Researcher: A proline in a loop of the target, a bacterial haloacid dehalogenase-like hydrolase, has three side chains of the starting nanobody resting against it.

The target sequence is: MKTILVDAWNTFVTEKGMDMDLLELLDSYPNPKIILTNANKQECITYRIINMPYQVFSLEHNPNKTDKAYYLKMLSHFNLKPTEVVYFEHNSEALNSATSVGIKTFSYNKEGSLDGLRIFLKNNLD

The starting binder is: EVQLLESGGGEVQPGGSLRLSCAASGSTTSISNMSWYRQAPGKQREWVSTIFIEGSTYYAESVKGRFTISRDNAKNTLYLQMSSLRAEDTAVYYCARHDRGFTRRAEFANYWGQGTLVTVKP

A model of the two together, with the target as the first chain:
Amino acid sequence: MKTILVDAWNTFVTEKGMDMDLLELLDSYPNPKIILTNANKQECITYRIINMPYQVFSLEHNPNKTDKAYYLKMLSHFNLKPTEVVYFEHNSEALNSATSVGIKTFSYNKEGSLDGLRIFLKNNLD
Amino acid sequence: EVQLLESGGGEVQPGGSLRLSCAASGSTTSISNMSWYRQAPGKQREWVSTIFIEGSTYYAESVKGRFTISRDNAKNTLYLQMSSLRAEDTAVYYCARHDRGFTRRAEFANYWGQGTLVTVKP
Repeated sequence: MKTILVDAWNTFVTEKGMDMDLLELLDSYPNPKIILTNANKQECITYRIINMPYQVFSLEHNPNKTDKAYYLKMLSHFNLKPTEVVYFEHNSEALNSATSVGIKTFSYNKEGSLDGLRIFLKNNLD
Repeated sequence: EVQLLESGGGEVQPGGSLRLSCAASGSTTSISNMSWYRQAPGKQREWVSTIFIEGSTYYAESVKGRFTISRDNAKNTLYLQMSSLRAEDTAVYYCARHDRGFTRRAEFANYWGQGTLVTVKP
């Protein structure tokens, strides 16, 4: 069973707080979830990455998600292979880094509908 | 090799309190996400609360404000402090461990205890 990786700021969490439509979508899947962020503890408070319904993983900028080493360290930490995860994220540089280590990715747009994400998850989690 | 053993269940009157414990043994040195679930007779097992590896907590809406999850890493013990108990809280309570991220879906926890019964009398 694959793990669903989800970006925090501007994806799962915005200035309006946790996106309840994303929460409902993710909870409809039995797959484990991990929220990926660069944020340290103070930044999590500032960006409202607090009281999350899923595990939060951060390297506190050492390195940032713009470095492929972030994803290699994350996978090692959880004992996961790139083929055992799917990932959605808004930031294209982070997506490029994740893709470069073999992770299947979806480019998320908080201003758009969830239709593309629903298709991505359906096609990659069965 | 992880073994989880719940204790502290029993009978209590409405409005009463109980503290459940879950002792972990045989675990590796790594700390993980831990949860409580419950199953009432004839119902599906439902998620109650989780304490994540970094120490943050999350609760089902039906128990928020009445139940507190905590743990003592030195004793490898998970706790659930239950207060203001109601008849609908009557269930077998299970502790669970999640090693590869978290899902509330009961069927996907990595390890389970055998359960401890909580009965709230009318």

Modeller: That is target Pro30, met by Thr103, Arg105 and Phe108 from the binder's CDR3 loop, while CDR1 and CDR2 face target Met52 through Gln55. Numbering is sequential along each chain. Every structure and binding effect here is computed, and none is measured.

Researcher: If binder Asn33 to Asp and Thr103 to Gln are made together, does binding suffer?

Modeller: Yes, predicted binding suffers. Asn33 hydrogen-bonds to target Gln55, while Thr103 bonds to the backbone of target Pro30 and lies against Pro30 through Pro32. The variant has no reliable pose, and neither substitution can be blamed alone.

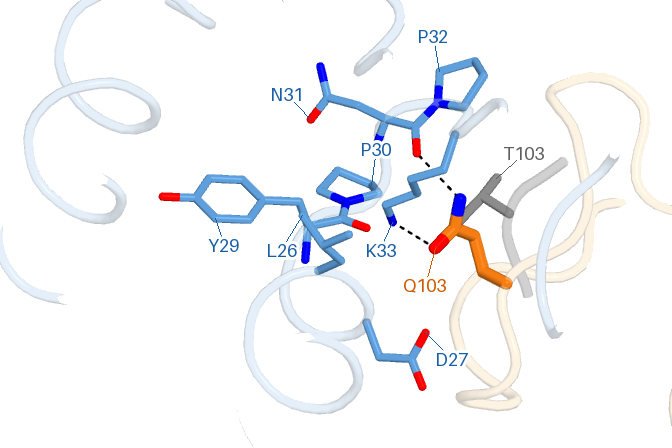
Thr103 to Gln near target Pro30, Asn31 and Pro32, with the old side chain gray, the new one orange and target residues blue. Here and below, any dashes link polar atoms that lie close in one sampled model; some don't hold up in repeat predictions, and the text doesn't count them.

Researcher: How would you characterise Arg100 to Tyr, in CDR3?

Modeller: Greatly impaired binding is predicted. Arg100 forms a salt bridge with target Glu84, rests on Leu80, and hydrogen-bonds to Thr3 and the Asn79 backbone. The variant cannot be placed with confidence, plausibly because tyrosine lacks arginine's charge and flexible reach.

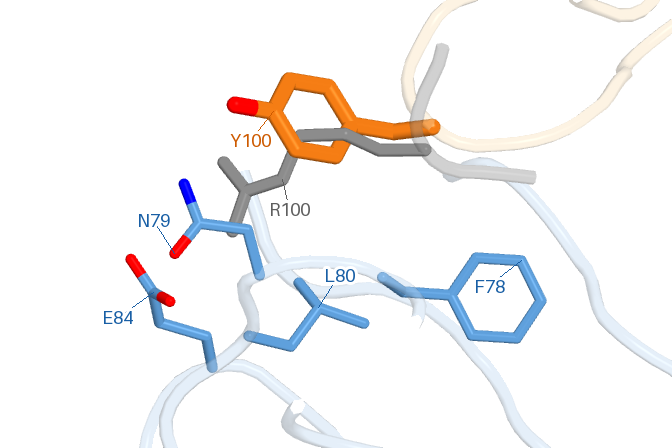
Arg100 to Tyr, overlaid on the earlier pose, with target Asn79, Leu80 and Glu84.

Researcher: What happens when the binder carries Glu54 to Ile, in CDR2?

Modeller: Predicted binding deteriorates sharply. Glu54 only grazes target Gln55 and Val56, and the variant has no dependable pose, so the contacts do not explain a loss this large.

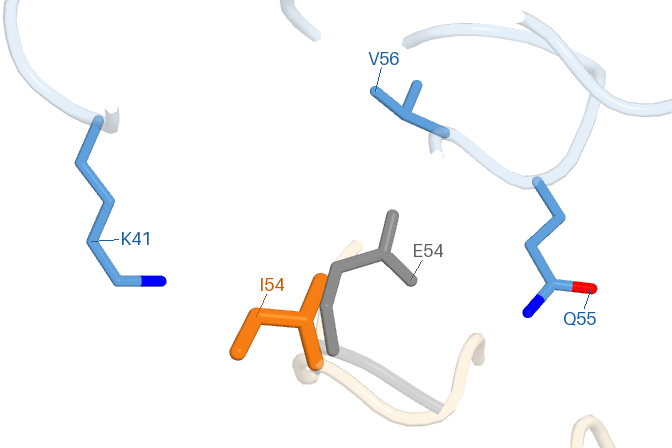
Glu54 to Ile, overlaid on the earlier pose, with target Lys41, Gln55 and Val56.

Researcher: In what direction, if any, does Thr103 to Ser move binding?

Modeller: Strongly upward in the prediction, and this variant replaces the start as the current lead. Serine keeps the hydrogen bond to the target's Pro30 backbone but gives up threonine's packing. Binder Arg100 gains a bond to the target's Phe78 backbone, and the binder's Gly101 backbone gains one to target Gln55, while binder Phe102 and Phe108 lose packing. Removing a methyl group may let CDR3 settle differently while preserving the hydroxyl.

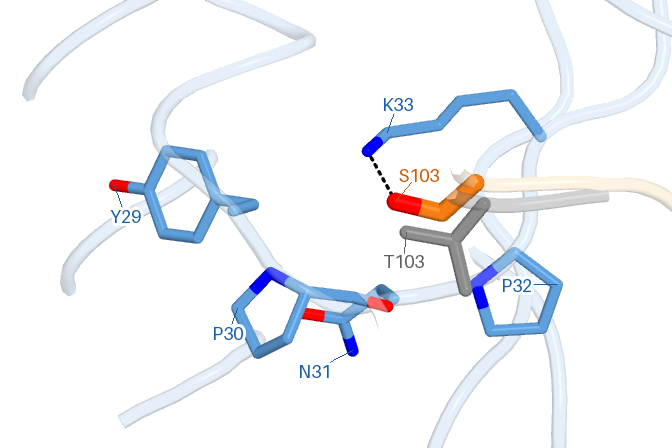
Thr103 to Ser beside target Pro30, Asn31 and Pro32.

Researcher: Does binding suffer if that lead takes Ser103 to Phe?

Modeller: Yes, modelled binding suffers badly, and no trustworthy pose emerges. Phenylalanine has no hydroxyl to offer the target's Pro30 backbone, and its ring probably crowds that loop.

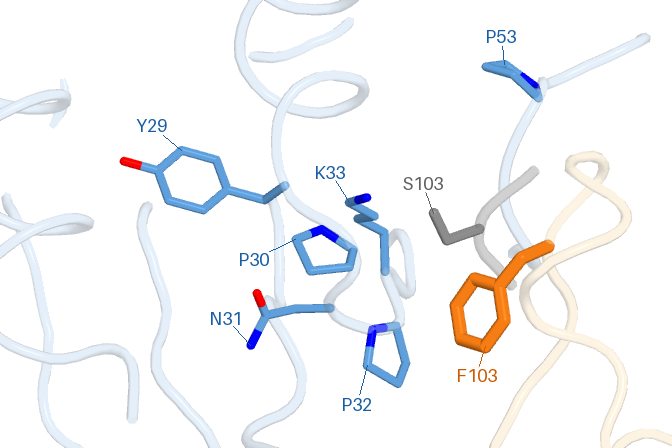
Ser103 to Phe with target Pro30, Pro32 and Lys33.

Researcher: What is the outcome of Arg100 to Tyr with Ser103 in place?

Modeller: Severely impaired binding is again predicted. Here Arg100 bonds to the backbones of target Phe78 and Asn79, lies against Leu80 and pairs with Glu84. Tyrosine yields no convincing pose, suggesting that this patch suits a cation with several hydrogen-bond donors.

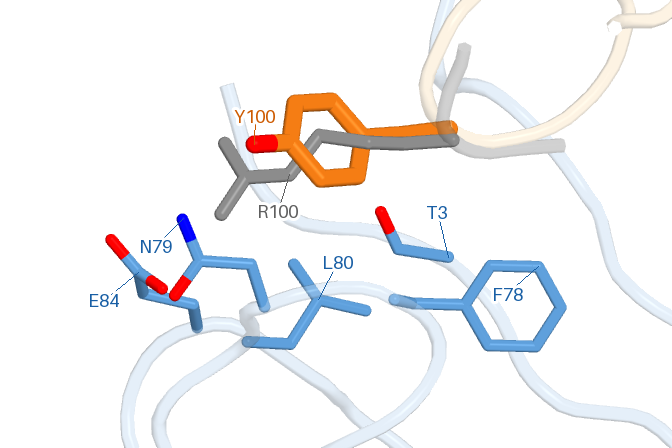
Arg100 to Tyr, overlaid on the earlier pose, with target Phe78, Asn79, Leu80 and Glu84.

Researcher: What becomes of binding with Phe52 to His, in CDR2?

Modeller: It is expected to deteriorate greatly. Phe52 lies across target Pro53, Tyr54 and Gln55. Histidine keeps the first two contacts and adds hydrogen bonds to the target backbone at Met52 and Pro53. Binder Tyr58 and Phe108 gain some packing, but the bonds that Arg100 and Gly101 acquired with Ser103 disappear. This surface seems to prefer a nonpolar ring even when a polar one finds partners.

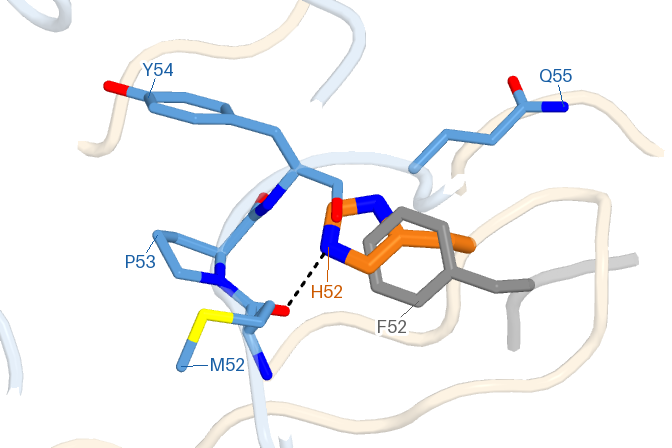
Phe52 to His with target Met52, Pro53, Tyr54 and Gln55.

Researcher: Which way, if any, does Asp99 to Val in CDR3 move binding?

Modeller: Predicted binding stays about level, so the current lead keeps aspartate. Asp99 only brushes target Phe78, and valine makes no lasting contact. Neighbouring Arg100 trades its hydrogen bond to Phe78 for packing against it. Position 99 appears peripheral.

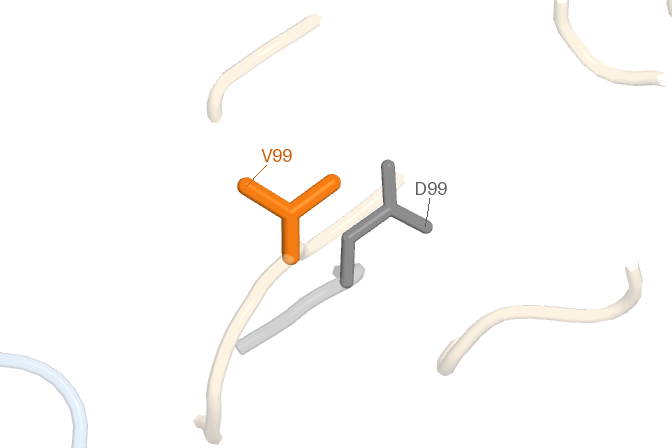
Asp99 to Val, with no target residue close enough to be drawn.

Researcher: Would Ser103 to Tyr hurt binding?

Modeller: Yes, a large loss is predicted. Serine bonds to the target's Pro30 backbone, whereas the tyrosine variant has no reliable placement. Tyrosine has a hydroxyl too, but at the end of a bulky ring, so size probably matters here.

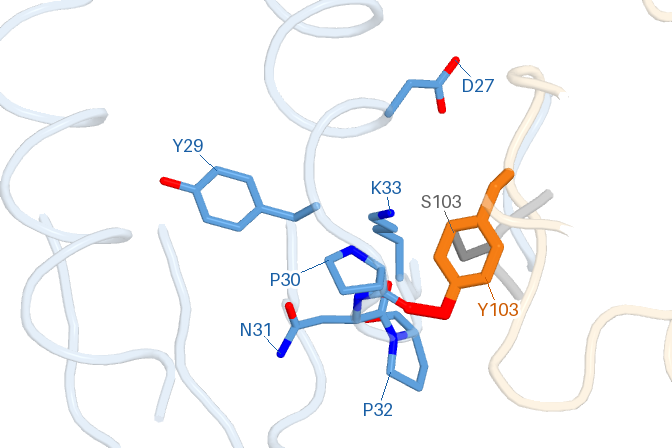
Ser103 to Tyr with target Asp27, Pro30 and Pro32.

Researcher: How would you describe Phe52 to Ile together with Arg104 to His?

Modeller: Heavily impaired binding, by prediction. In the current lead, Phe52 covers target Pro53 through Gln55, and Arg104 in CDR3 forms a salt bridge with target Asp27. The variant's pose is uncertain. Isoleucine lacks the flat ring, and histidine is shorter than arginine and mostly neutral, so either could contribute.

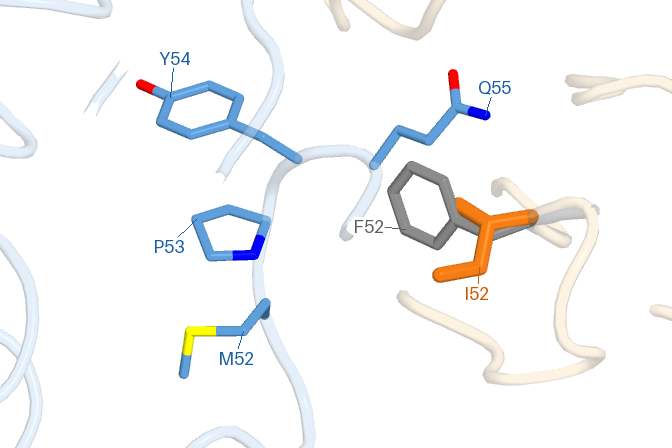
Phe52 to Ile, overlaid on the earlier pose, with target Pro53, Tyr54 and Gln55.

Researcher: What happens when CDR1 carries Asn33 to Val?

Modeller: Predicted binding improves, and Val33 joins Ser103 in the current lead. Asparagine's hydrogen bond to target Gln55 gives way to packing. Gln55 now bonds to binder Glu54 and the Ile53 backbone and releases Gly101, while binder Arg100 exchanges its bond to target Phe78 for one to Thr3. Valine may support the glutamine from the side while CDR2 satisfies its polar groups.

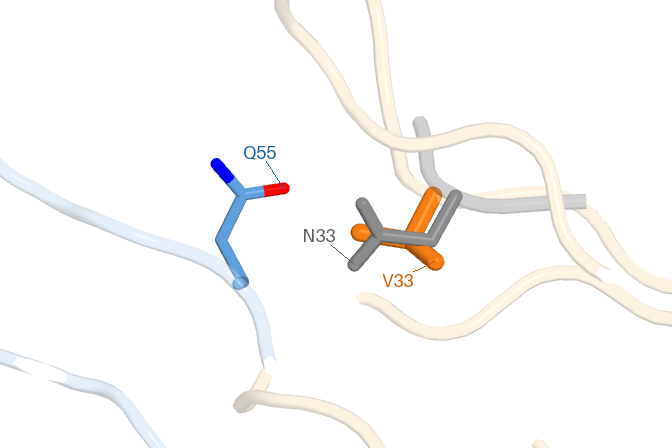
Asn33 to Val beside target Gln55.

Researcher: In what direction, if any, do Ile53 to Leu and Arg100 to Tyr together move binding?

Modeller: Steeply downward in the model. Ile53 both packs against and hydrogen-bonds to target Gln55, whereas leucine holds no steady contact, and binder Val33 loses Gln55 as well. Tyr100 merely skims target Pro32, without arginine's contacts at Thr3, Leu80 and Glu84. Since the tyrosine is damaging alone in earlier variants, leucine's share is unclear.

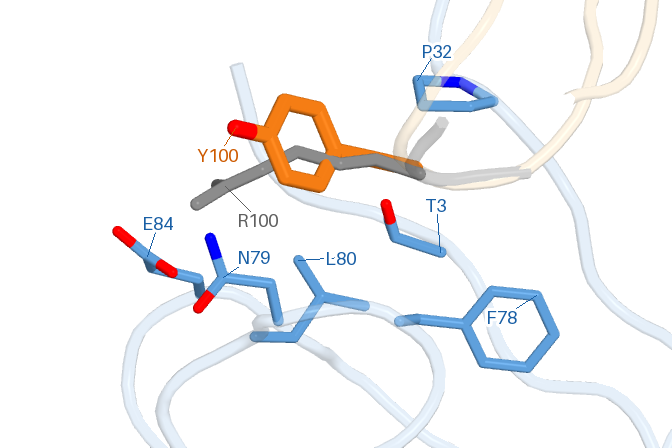
Arg100 to Tyr with target Thr3, Pro32, Leu80 and Glu84.

Researcher: If CDR3 takes Gly101 to Ala, does binding suffer?

Modeller: Yes, computed binding falls a long way. Gly101 lightly touches target Pro32, Lys33, Ile34 and Phe78, and alanine leaves no credible pose. There may be no room for a methyl group, or the loop may need a backbone shape that glycine adopts more easily.

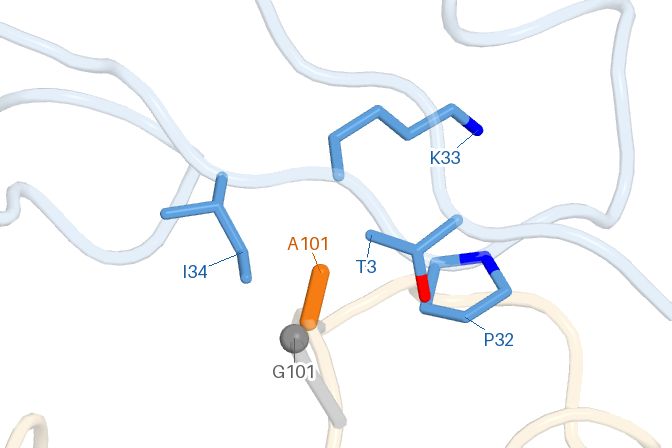
Gly101 to Ala, overlaid on the earlier pose, with target Pro32, Lys33 and Ile34.

Researcher: How would you characterise Phe108 to Tyr, also in CDR3?

Modeller: Improved binding is predicted, and Tyr108 is carried forward. Just before this substitution, Phe108 rests against target Met1, Pro30, Asn31 and Pro32, and tyrosine retains only Met1 and Pro32. Its hydroxyl might suit a partly exposed edge, but it makes no new hydrogen bond to the target, and the contacts leave the gain unexplained.

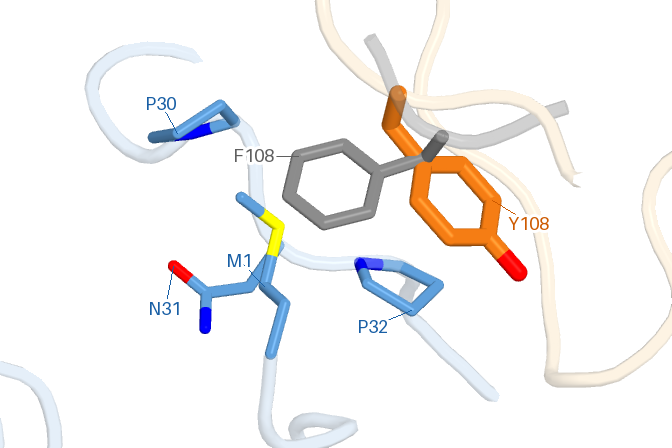
Phe108 to Tyr with target Met1, Pro30, Asn31 and Pro32.

Researcher: What happens with Ile53 to Ser plus Glu54 to Gly?

Modeller: Binding is expected to deteriorate severely. Both original residues hydrogen-bond to target Gln55, but serine hardly reaches it and glycine has no stable contact. In CDR3, Arg104, Arg105 and Glu107 lose contacts with target Asp27, Ser28 and Pro30 respectively, although Ser103 and Tyr108 gain some packing. Trimming CDR2 may shift the whole binder, though the two substitutions cannot be separated.

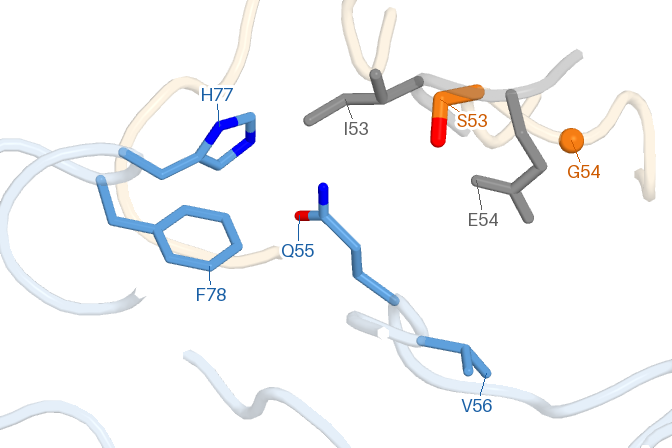
Ile53 to Ser and Glu54 to Gly with target Gln55, Val56, His77 and Phe78.

Researcher: Which way, if any, do Tyr58 to Asn in CDR2 and Asn110 to Asp in CDR3 move binding?

Modeller: Upward, according to the prediction, and both enter the current lead. Tyr58 leans on target Pro53, while asparagine only grazes Met52 and Pro53. Position 110 has no persistent target contact before or after, and binder Arg100 loses a bond to the target's Asn79 backbone. These contacts do not account for the gain, and neither substitution can take the credit alone.

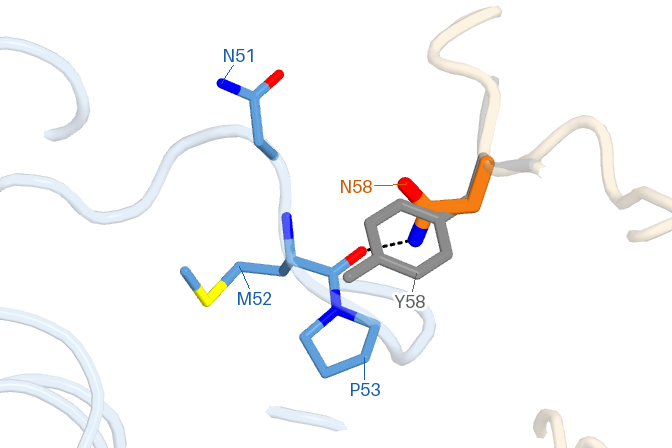
Tyr58 to Asn with target Asn51, Met52 and Pro53.

Researcher: Where does that leave the binder?

Modeller: That variant is the best overall, with a confidently modelled interface and far better predicted binding than the start. It carries Asn33 to Val, Tyr58 to Asn, Thr103 to Ser, Phe108 to Tyr and Asn110 to Asp.

Its sequence is: EVQLLESGGGEVQPGGSLRLSCAASGSTTSISVMSWYRQAPGKQREWVSTIFIEGSTNYAESVKGRFTISRDNAKNTLYLQMSSLRAEDTAVYYCARHDRGFSRRAEYADYWGQGTLVTVKP

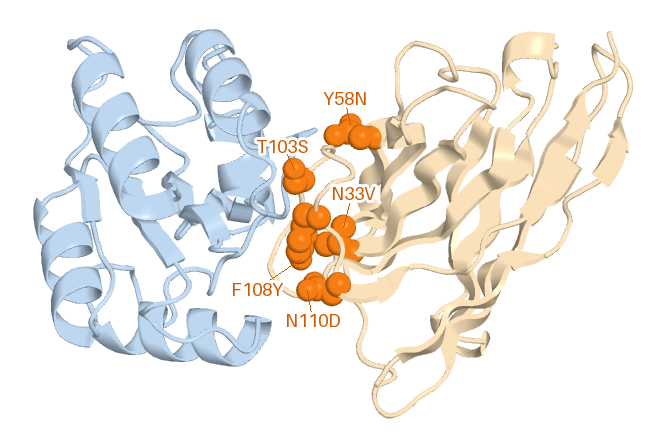
The whole final complex, with the target pale blue, the binder pale orange and the side chains that differ from the start as orange spheres.

Researcher: What does this target want from a binder?

Modeller: Around target Gln55, the predictions favor nonpolar packing from binder Val33, Phe52 and Ile53, with hydrogen bonds from Glu54 and the Ile53 backbone. Phe52 also covers target Pro53 and Tyr54.

In CDR3 they favor arginine at 100, glycine at 101, a small hydroxyl side chain at 103 and tyrosine at 108. In the best design, Arg100 bonds to target Met1 and Thr3 and rests on Leu80, without the earlier Glu84 salt bridge, so its value probably goes beyond charge. Ser103 bonds to target Pro30 and Lys33, and Tyr108 covers Met1 and Pro32. Binder Phe102 pairs backbone to backbone with target Lys33, Arg104 bridges to target Asp27, and Arg105 and Glu107 lie against target Pro30, though no variant isolates their roles.

The predictions argue against aromatic bulk at binder position 103, tyrosine at 100, even alanine at 101, histidine at 52, isoleucine at 54, and shrinking 53 and 54 together.